Target: DNA-binding response regulator from Bacteroidota (possibly one domain of it): MRLRTIIVDDEPMARKGLAEDAGEIDFLEIVGVAENSFQALDLLTTLRPDLLLLDINMPRLSGLDLIKSLPNPPLVIIVTAWPEYALEGYELDVMDYLIKPVDLPRLLRACCKAREFYLLQRQASAHPMSSAAIEKTDGYFFVKSGGKYEKLLFRDLFFVEAADNYVMIHVAGKKILVYHTLKYMMTLLPSSHFMKVHKSFIISLDKVTAVEGQTLIVGGTVIPVSRHLKDAVRERVLGMNF
Starting binder, a 74-residue minibinder: MKLEAEFLGDIGGEKIYEFTVILDSGKKYPVLSFPSKFTEKFLDIAEDLDPEDAKQILRAGYDYLEDNPDFLKQ

The predicted pose of the binder on its target:
Amino acid sequence: MRLRTIIVDDEPMARKGLAEDAGEIDFLEIVGVAENSFQALDLLTTLRPDLLLLDINMPRLSGLDLIKSLPNPPLVIIVTAWPEYALEGYELDVMDYLIKPVDLPRLLRACCKAREFYLLQRQASAHPMSSAAIEKTDGYFFVKSGGKYEKLLFRDLFFVEAADNYVMIHVAGKKILVYHTLKYMMTLLPSSHFMKVHKSFIISLDKVTAVEGQTLIVGGTVIPVSRHLKDAVRERVLGMNF
Amino acid sequence: MKLEAEFLGDIGGEKIYEFTVILDSGKKYPVLSFPSKFTEKFLDIAEDLDPEDAKQILRAGYDYLEDNPDFLKQ
Repeated sequence: MRLRTIIVDDEPMARKGLAEDAGEIDFLEIVGVAENSFQALDLLTTLRPDLLLLDINMPRLSGLDLIKSLPNPPLVIIVTAWPEYALEGYELDVMDYLIKPVDLPRLLRACCKAREFYLLQRQASAHPMSSAAIEKTDGYFFVKSGGKYEKLLFRDLFFVEAADNYVMIHVAGKKILVYHTLKYMMTLLPSSHFMKVHKSFIISLDKVTAVEGQTLIVGGTVIPVSRHLKDAVRERVLGMNF
Repeated sequence: MKLEAEFLGDIGGEKIYEFTVILDSGKKYPVLSFPSKFTEKFLDIAEDLDPEDAKQILRAGYDYLEDNPDFLKQ
């Protein structure tokens, strides 16, 4: 099986070099190249690729704006000359970030990660039909940790704690460190079941076992609640009678 | 009270740690932090706790730095 791949870069020599390197990777199929975001959008809608190798620094419509505009983007590997843009790409949960000039071994590693993620997604979607009564509670997402992507179910998640651009995701029996902000995690987690209770914490409402003073007990761990959120948290956890 | 430190890895050129502060009551508080943010993180958590718990959190942080004088230099 080959990943159908589009390359987007506005610099002709970089675009050619990347296409040559990607052409040496036997599980990739280069199905198109684009020199700007508008050509890329056209190819994305007509070819529906599995993988996008994308330079984010393009005039008029940036590569990041392009990805944000798609309801179902392909897997994305960012290739850029500018390391500061890598942080914005992490907020989009892309497969990898490559700094120009890109060498073949580094490109291969990034593409291997994308292939593994692609295969995991196909395995998950091949499962039998689900009950129509539980669509909101059976959600999931993937996170990158330790060089691999891992599927996490919302119902298994207890809380998220943050330090700068990293979060520790606490699930039953383990914890997973990922490169995400708490703000980005808020966009992934449905607000019907998760709530930010502190500048450093999001909790699963279903996993709160006690409210104790100014804290919550979540899976046996004590989680602080910011003073300005105290009333809102109490209302969500204890219901309308409080 | 005591503080347990777990080194999680070297990420982006700075080490990252998970600390577990265990109060005299047995309560356990997690603190995810880089050395450069250690003091800020402990102050942020303590600010939102009851005074007795906050005191133990801050004491645990100060004791750790005293026992590990090169920690903030990582």

Every structure and every binding effect described here was computed, and none was measured at the bench.

**Variant 1: D48F**

The first reference was the starting design. Its D48, on helix 1, hydrogen-bonded through its side chain to the target's H198 and the backbone of R227, and also touched V225 and S226. The mutation put a large aromatic ring there. D48F yielded a binder predicted to grip the target about as firmly as the reference, which stayed in place. F48 lay against the target's Q214, S226 and R227. New ring contacts probably made up for the lost hydrogen bonds.

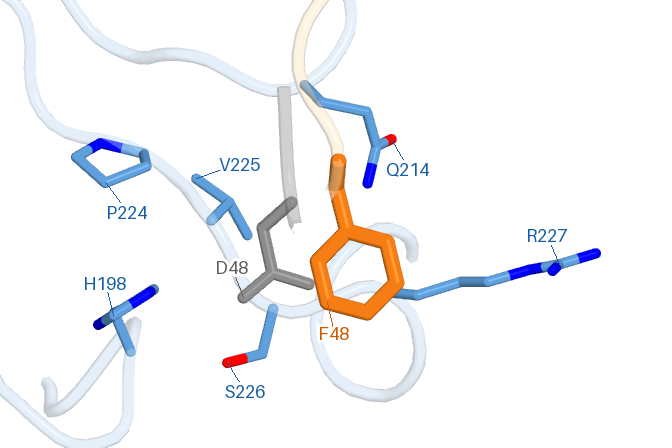
Close-up of D48F, with the old side chain in gray, the new one in orange and the target's H198, Q214, P224, V225, S226 and R227 in blue. Dashes in these pictures mark polar contacts in a single prediction; the discussion ignores those that don't recur across predictions.

**Variant 2: L32K**

L32 sits on strand 3 of the binder. Its side chain nestled among the target's E161, A162, A163, V167, M168 and L177, while its backbone hydrogen-bonded to E161. The mutation swapped this greasy side chain for a long, charged one. Following L32K, the complex showed badly impaired binding in the predictions, so the reference was kept. The model could not place K32 reliably, so there are no new contacts to read. The likely problem is a charge facing a mostly nonpolar pocket.

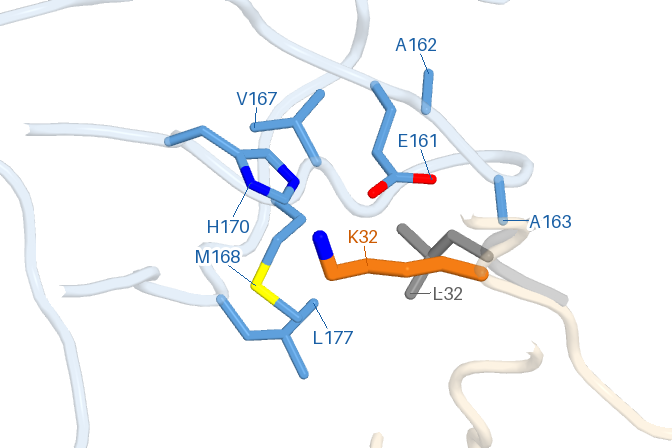
Close-up of L32K, laid onto the earlier design's pose, with the target's E161, A162, A163, V167, M168, H170 and L177.

**Variant 3: L32F and D44E**

This variant returned to L32, now with phenylalanine, and also changed D44 on helix 1, which formed a salt bridge with the target's K199. The double variant was set against the reference, and its predicted binding was found to be inferior; the reference stood. F32 kept the pocket contacts and added Y166, but its backbone hydrogen bond to E161 was gone. E44 touched H198 and K199 and hydrogen-bonded to S200, without the salt bridge. Either loss could have contributed, and this pair can't separate them.

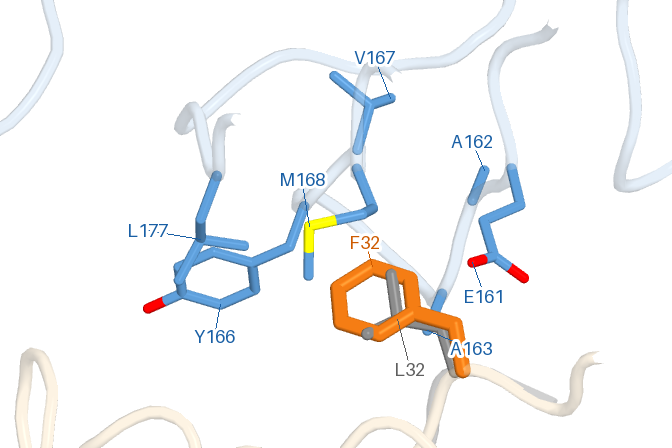
Close-up of L32F from the double variant, with the target's E161, A162, A163, Y166, V167, M168 and L177.

**Variant 4: L32S**

Here the same leucine, with the same pocket around it, became a small polar serine. If I had to sum up L32S in a word, it'd be "worse", and by a wide margin in the predictions. The reference did not change. S32 hydrogen-bonded to E161 but lost the leucine's nonpolar contacts, and the whole pose shifted. The binder's E18 picked up a salt bridge with the target's K175, while E6 lost its own to that residue. Serine is probably too small and too polar to fill this pocket.

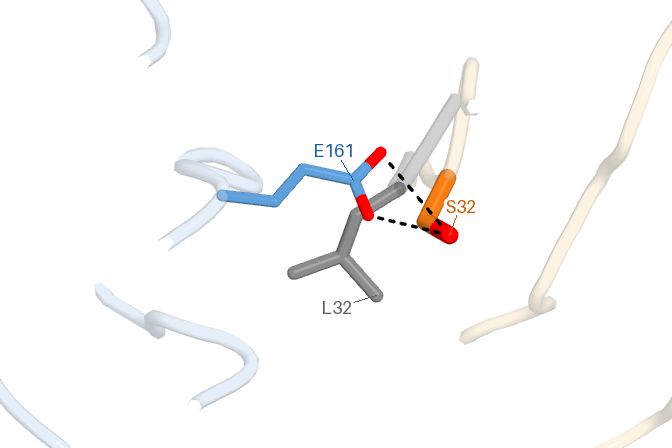
Close-up of L32S, with the old binder laid onto the new pose and the target's E161 shown.

**Variant 5: L32F**

This was the phenylalanine mutation on its own, with D44 left alone. L32 still had its pocket contacts and its backbone hydrogen bond to E161. L32F, standing against the reference: predicted to underperform it, so it was not carried forward. F32 again touched every pocket residue plus Y166, and again lacked the backbone hydrogen bond. The binder's K41 also lost a hydrogen bond to the target's S200. The bulkier ring may fit only at the expense of that backbone pairing.

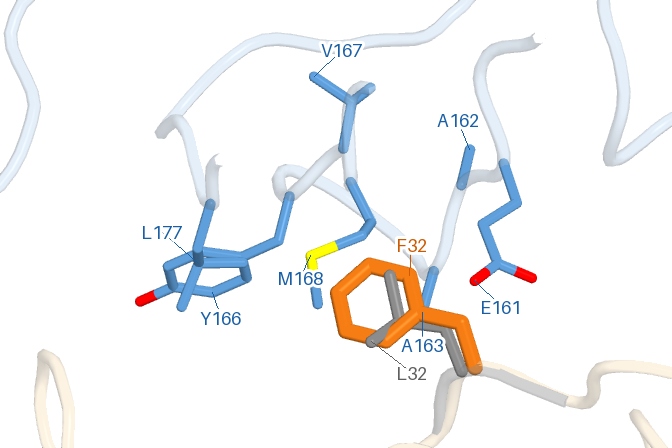
Close-up of L32F as a single mutation, with the target's E161, A162, A163, Y166, V167, M168 and L177.

**Variant 6: Y29M**

Y29, on strand 3, rested against the target's V222 alone. The mutation replaced its ring with a slimmer, flexible side chain. Y29M yielded a binder predicted to grip the target more firmly than the reference, and it became the new reference. M29 touched F201, V222 and P224. Elsewhere, E18 gained a hydrogen bond to H170 and a salt bridge with K175, although D48 lost its bond to the backbone of R227. Methionine's flexibility probably helps it reach several nonpolar neighbors at once.

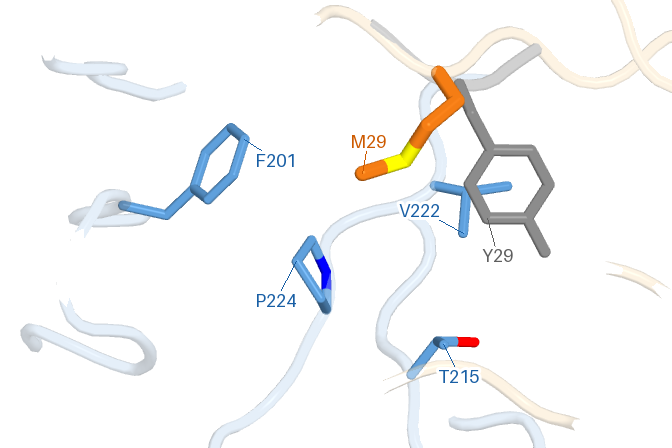
Close-up of Y29M, with the target's F201, T215, V222 and P224.

**Variant 7: S33F and F34M**

S33, at the end of strand 3, made only marginal contact with the target's A163. Next to it, F34 sat against A163, D164 and Y166. The variant put a ring at 33 and removed the one at 34. Following S33F and F34M, the complex showed much poorer binding in the predictions, and the reference was retained. F33 still hardly met A163, while M34 kept D164 and Y166 but lost A163. Losing the aromatic contact at 34 may have hurt, but the two mutations weren't separated.

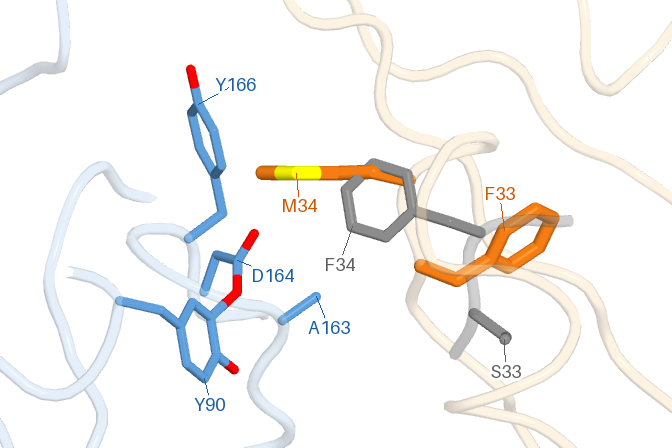
Close-up of S33F and F34M, with the target's Y90, A163, D164 and Y166.

**Variant 8: D48Q and D50Y**

In this reference, D48 hydrogen-bonded to the target's H198 and touched V225 and S226. D50, in the loop after the helix, lay against G213 and hydrogen-bonded to the backbone of Q214. The variant was set against the reference, and its predicted binding was far inferior, leaving the reference unchanged. Q48 touched P224 and V225, and Y50 kept only G213. Both positions lost their hydrogen bonds, and so did E18, along with its salt bridge to K175. That probably explains part of the drop, but not which mutation mattered more.

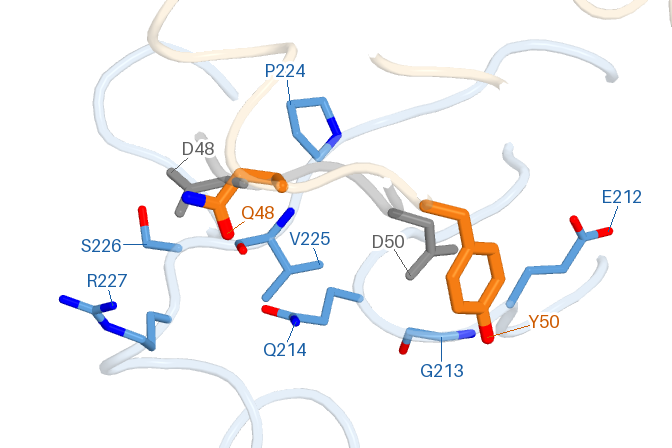
Close-up of D48Q and D50Y, with the target's E212, G213, Q214, P224, V225, S226 and R227.

**Variant 9: E18M**

E18, on strand 2, hydrogen-bonded to the target's H170 and formed a salt bridge with K175, but it also sat near the negative charge of E161. The mutation removed its charge. In a word, E18M was neutral: predicted binding was about the same, and the reference stayed. M18 kept its contacts with M168 and K175, and the binder's K41 formed a salt bridge with E161. The lost attraction was probably balanced by relief from the repulsion.

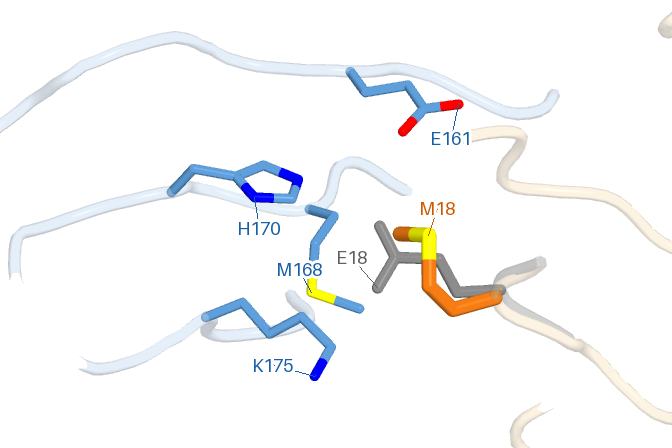
Close-up of E18M, with the target's E161, M168, H170 and K175.

**Variant 10: K28M and D50N**

K28, on strand 3, paired backbone to backbone with the target's V222. D50 touched G213 and hydrogen-bonded to the backbone of Q214. The variant swapped in a neutral side chain at each position. K28M with D50N, standing against the reference: predicted to outperform it, so both mutations were carried forward. M28 now paired through its backbone with G220 as well as V222. N50 hydrogen-bonded to T215 and to the backbones of E212 and Q214. The added hydrogen bonds are a plausible cause, though neither mutation can claim the gain.

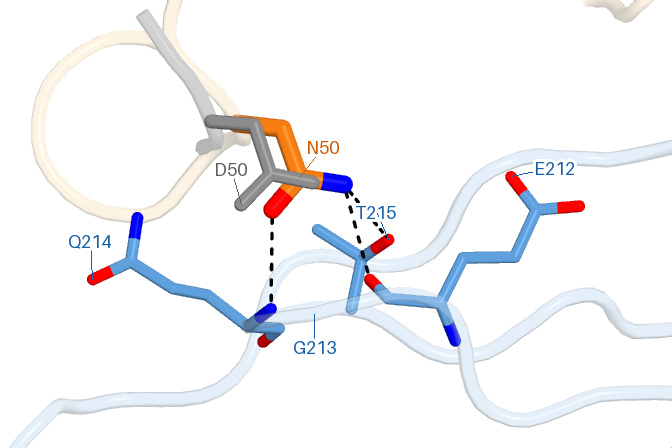
Close-up of D50N, with the target's E212, G213, Q214 and T215.

**Variant 11: I11P and E14R**

Both residues lie in the loop between strands 1 and 2. I11 rested on the target's Y166, and E14 sat close to D164, negative facing negative. The variant put a proline at 11 and reversed the charge at 14. I11P with E14R yielded a binder predicted to grip the target more firmly, and it became the new reference. P11 kept its contact with Y166, and R14 formed a salt bridge with D164. Trading repulsion for attraction probably helped, but the proline's share is unknown.

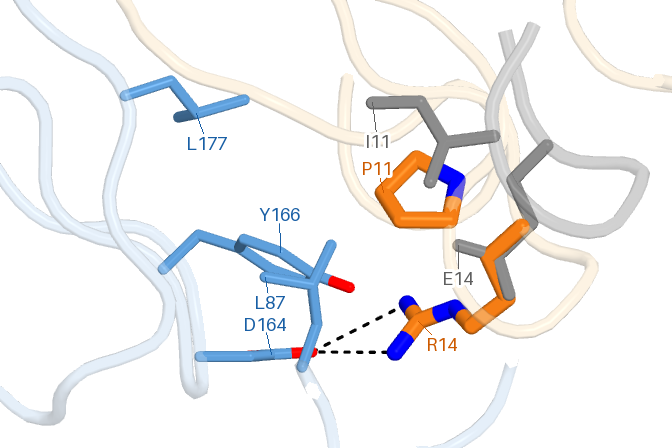
Close-up of I11P and E14R, with the target's L87, D164, Y166 and L177.

**Variant 12: L23I**

L23, on strand 2, only grazed the target's V222. The mutation kept the size and greasiness but moved the branch point closer to the backbone. Following L23I, the complex showed severely impaired binding in the predictions, and the reference held. I23 grazed V222 just as before. The losses were elsewhere: M28's pairing with G220, M29's contact with F201 and L49's with P224. The contacts at 23 don't explain so large a drop; the change of shape may have disturbed neighboring parts of the binder.

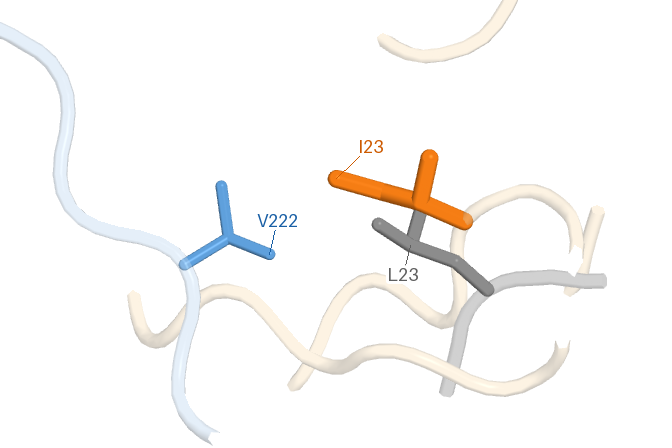
Close-up of L23I, with the target's V222.

**Variant 13: L23K and L32N**

This variant changed L23 again, along with L32, which still filled its pocket and hydrogen-bonded through its backbone to E161. Both leucines became polar. The variant was set against the reference, and its predicted binding was found to be far inferior, so the reference remained. Neither new side chain could be placed reliably, so no contacts can be compared. Polar groups replacing two nonpolar ones is the likely trouble, with the blame unassigned.

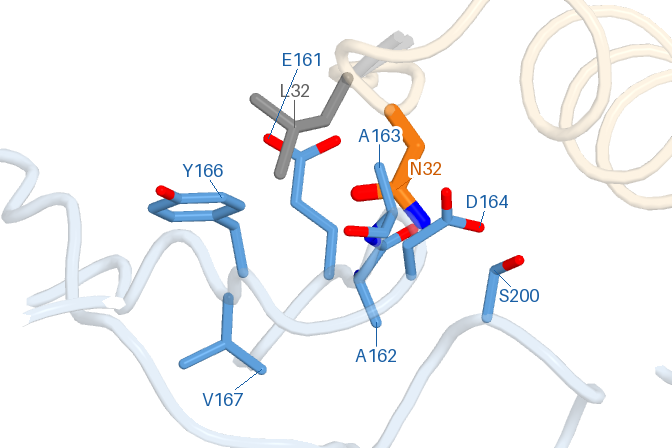
Close-up of L32N, laid onto the earlier design's pose, with the target's E161, A162, A163, D164, Y166, V167 and S200.

**Variant 14: L32I and L49Q**

L32 was paired this time with L49, a loop residue that touched the target's P224 and hydrogen-bonded through its backbone to Q214. The summary word would be "worse", again by a large predicted margin, and the reference stayed. I32 kept the backbone bond to E161 and its contacts with A162, A163 and M168, but lost V167 and L177. Q49 kept its backbone bond and lost P224. Reduced nonpolar contact at both sites probably contributed.

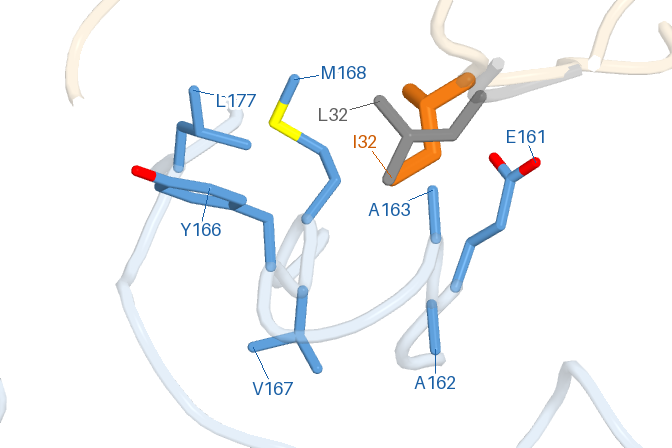
Close-up of L32I, with the target's E161, A162, A163, Y166, V167, M168 and L177.

**Variant 15: L32A**

This mutation trimmed L32, alone, to a single methyl group, with the full pocket still around the leucine beforehand. L32A, standing against the reference: predicted to underperform it by a wide margin, so it was dropped. A32 kept the backbone hydrogen bond to E161 but touched nothing else in the pocket. Alanine is nonpolar but probably too small to fill the space.

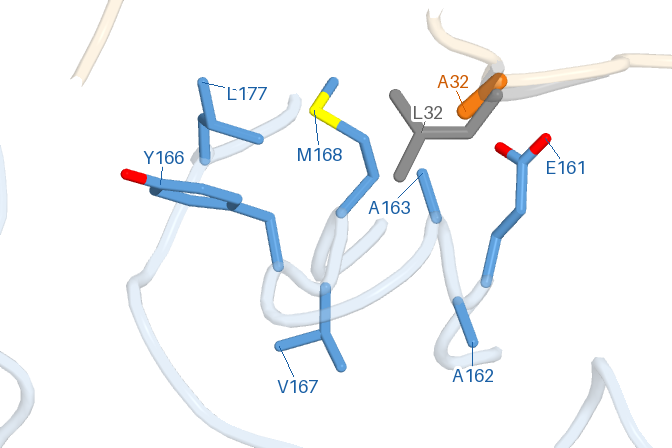
Close-up of L32A, with the target's E161, A162, A163, Y166, V167, M168 and L177.

**Variant 16: D48V**

D48 was still hydrogen-bonded to the target's H198 and in contact with V225. The mutation replaced it with a compact nonpolar side chain. D48V yielded a binder predicted to grip the target less firmly, and the reference was kept. V48 touched Q214 and P224 but had lost the hydrogen bond, while M29 lost F201 and P224. Valine probably offers too little contact to repay the lost polar interaction.

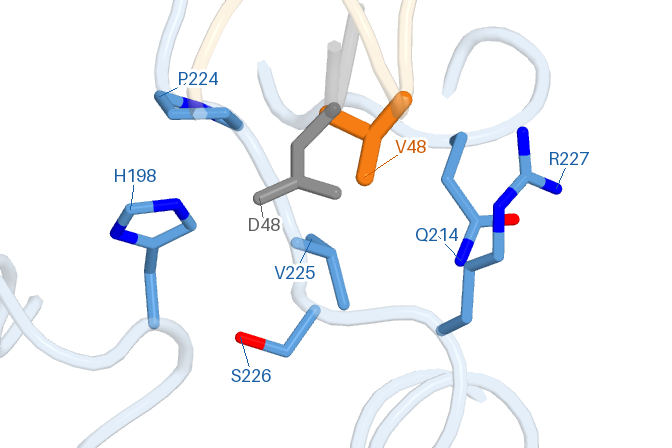
Close-up of D48V, with the target's H198, Q214, P224, V225, S226 and R227.

**Variant 17: P11I and M29F**

P11 rested on the target's Y166, and M29 touched F201, V222 and P224. The variant restored isoleucine at 11 and put an aromatic ring back at 29. Following P11I and M29F, the complex showed impaired binding in the predictions, so the reference stood. I11 gained L177 beside Y166, but F29 kept only V222. The stiffer ring's narrower reach is a likely factor, though the two mutations came together.

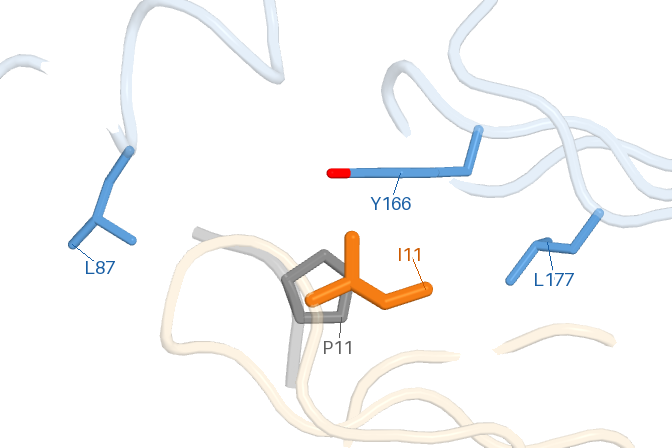
Close-up of P11I, with the target's L87, Y166 and L177.

The best design overall was therefore the one from variant 11, carrying I11P, E14R, K28M, Y29M and D50N. It was predicted to bind far better than the starting design.

Final binder: MKLEAEFLGDPGGRKIYEFTVILDSGKMMPVLSFPSKFTEKFLDIAEDLNPEDAKQILRAGYDYLEDNPDFLKQ

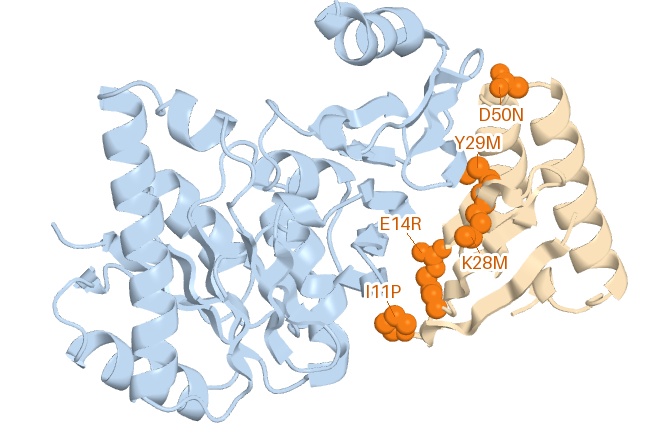
The whole final complex, with the target in pale blue, the binder in pale orange and the side chains that differ from the start as orange spheres.

**What this target wants from a binder**

The predictions favor leucine at 32 above all. The pocket formed by the target's A162, A163, V167, M168 and L177 wants a nonpolar side chain of that size and shape. Alanine and serine fell far short, lysine did too, and phenylalanine was less costly but still worse. Isoleucine and asparagine also failed, though each came with a second mutation.

At 29, flexible methionine is favored over tyrosine, and probably over phenylalanine, for reaching F201, V222 and P224. Leucine at 23 looks worth keeping despite its slight contact with the target.

Around the edge, charges should complement the target's: a positive residue at 14 faces D164, and K27 and D44 form salt bridges with E212 and K199. Asparagine at 50 suits the hydrogen-bonding groups around Q214 and T215. The support for 14 and 50 comes from paired mutations, and K27 was never varied. Aspartate at 48 is a sound choice; phenylalanine matched it in the starting design, but valine did worse. Position 18 tolerated losing its charge.

What to avoid is polar or undersized side chains at 32, and probably a negative charge near D164 or the loss of the ring at 34.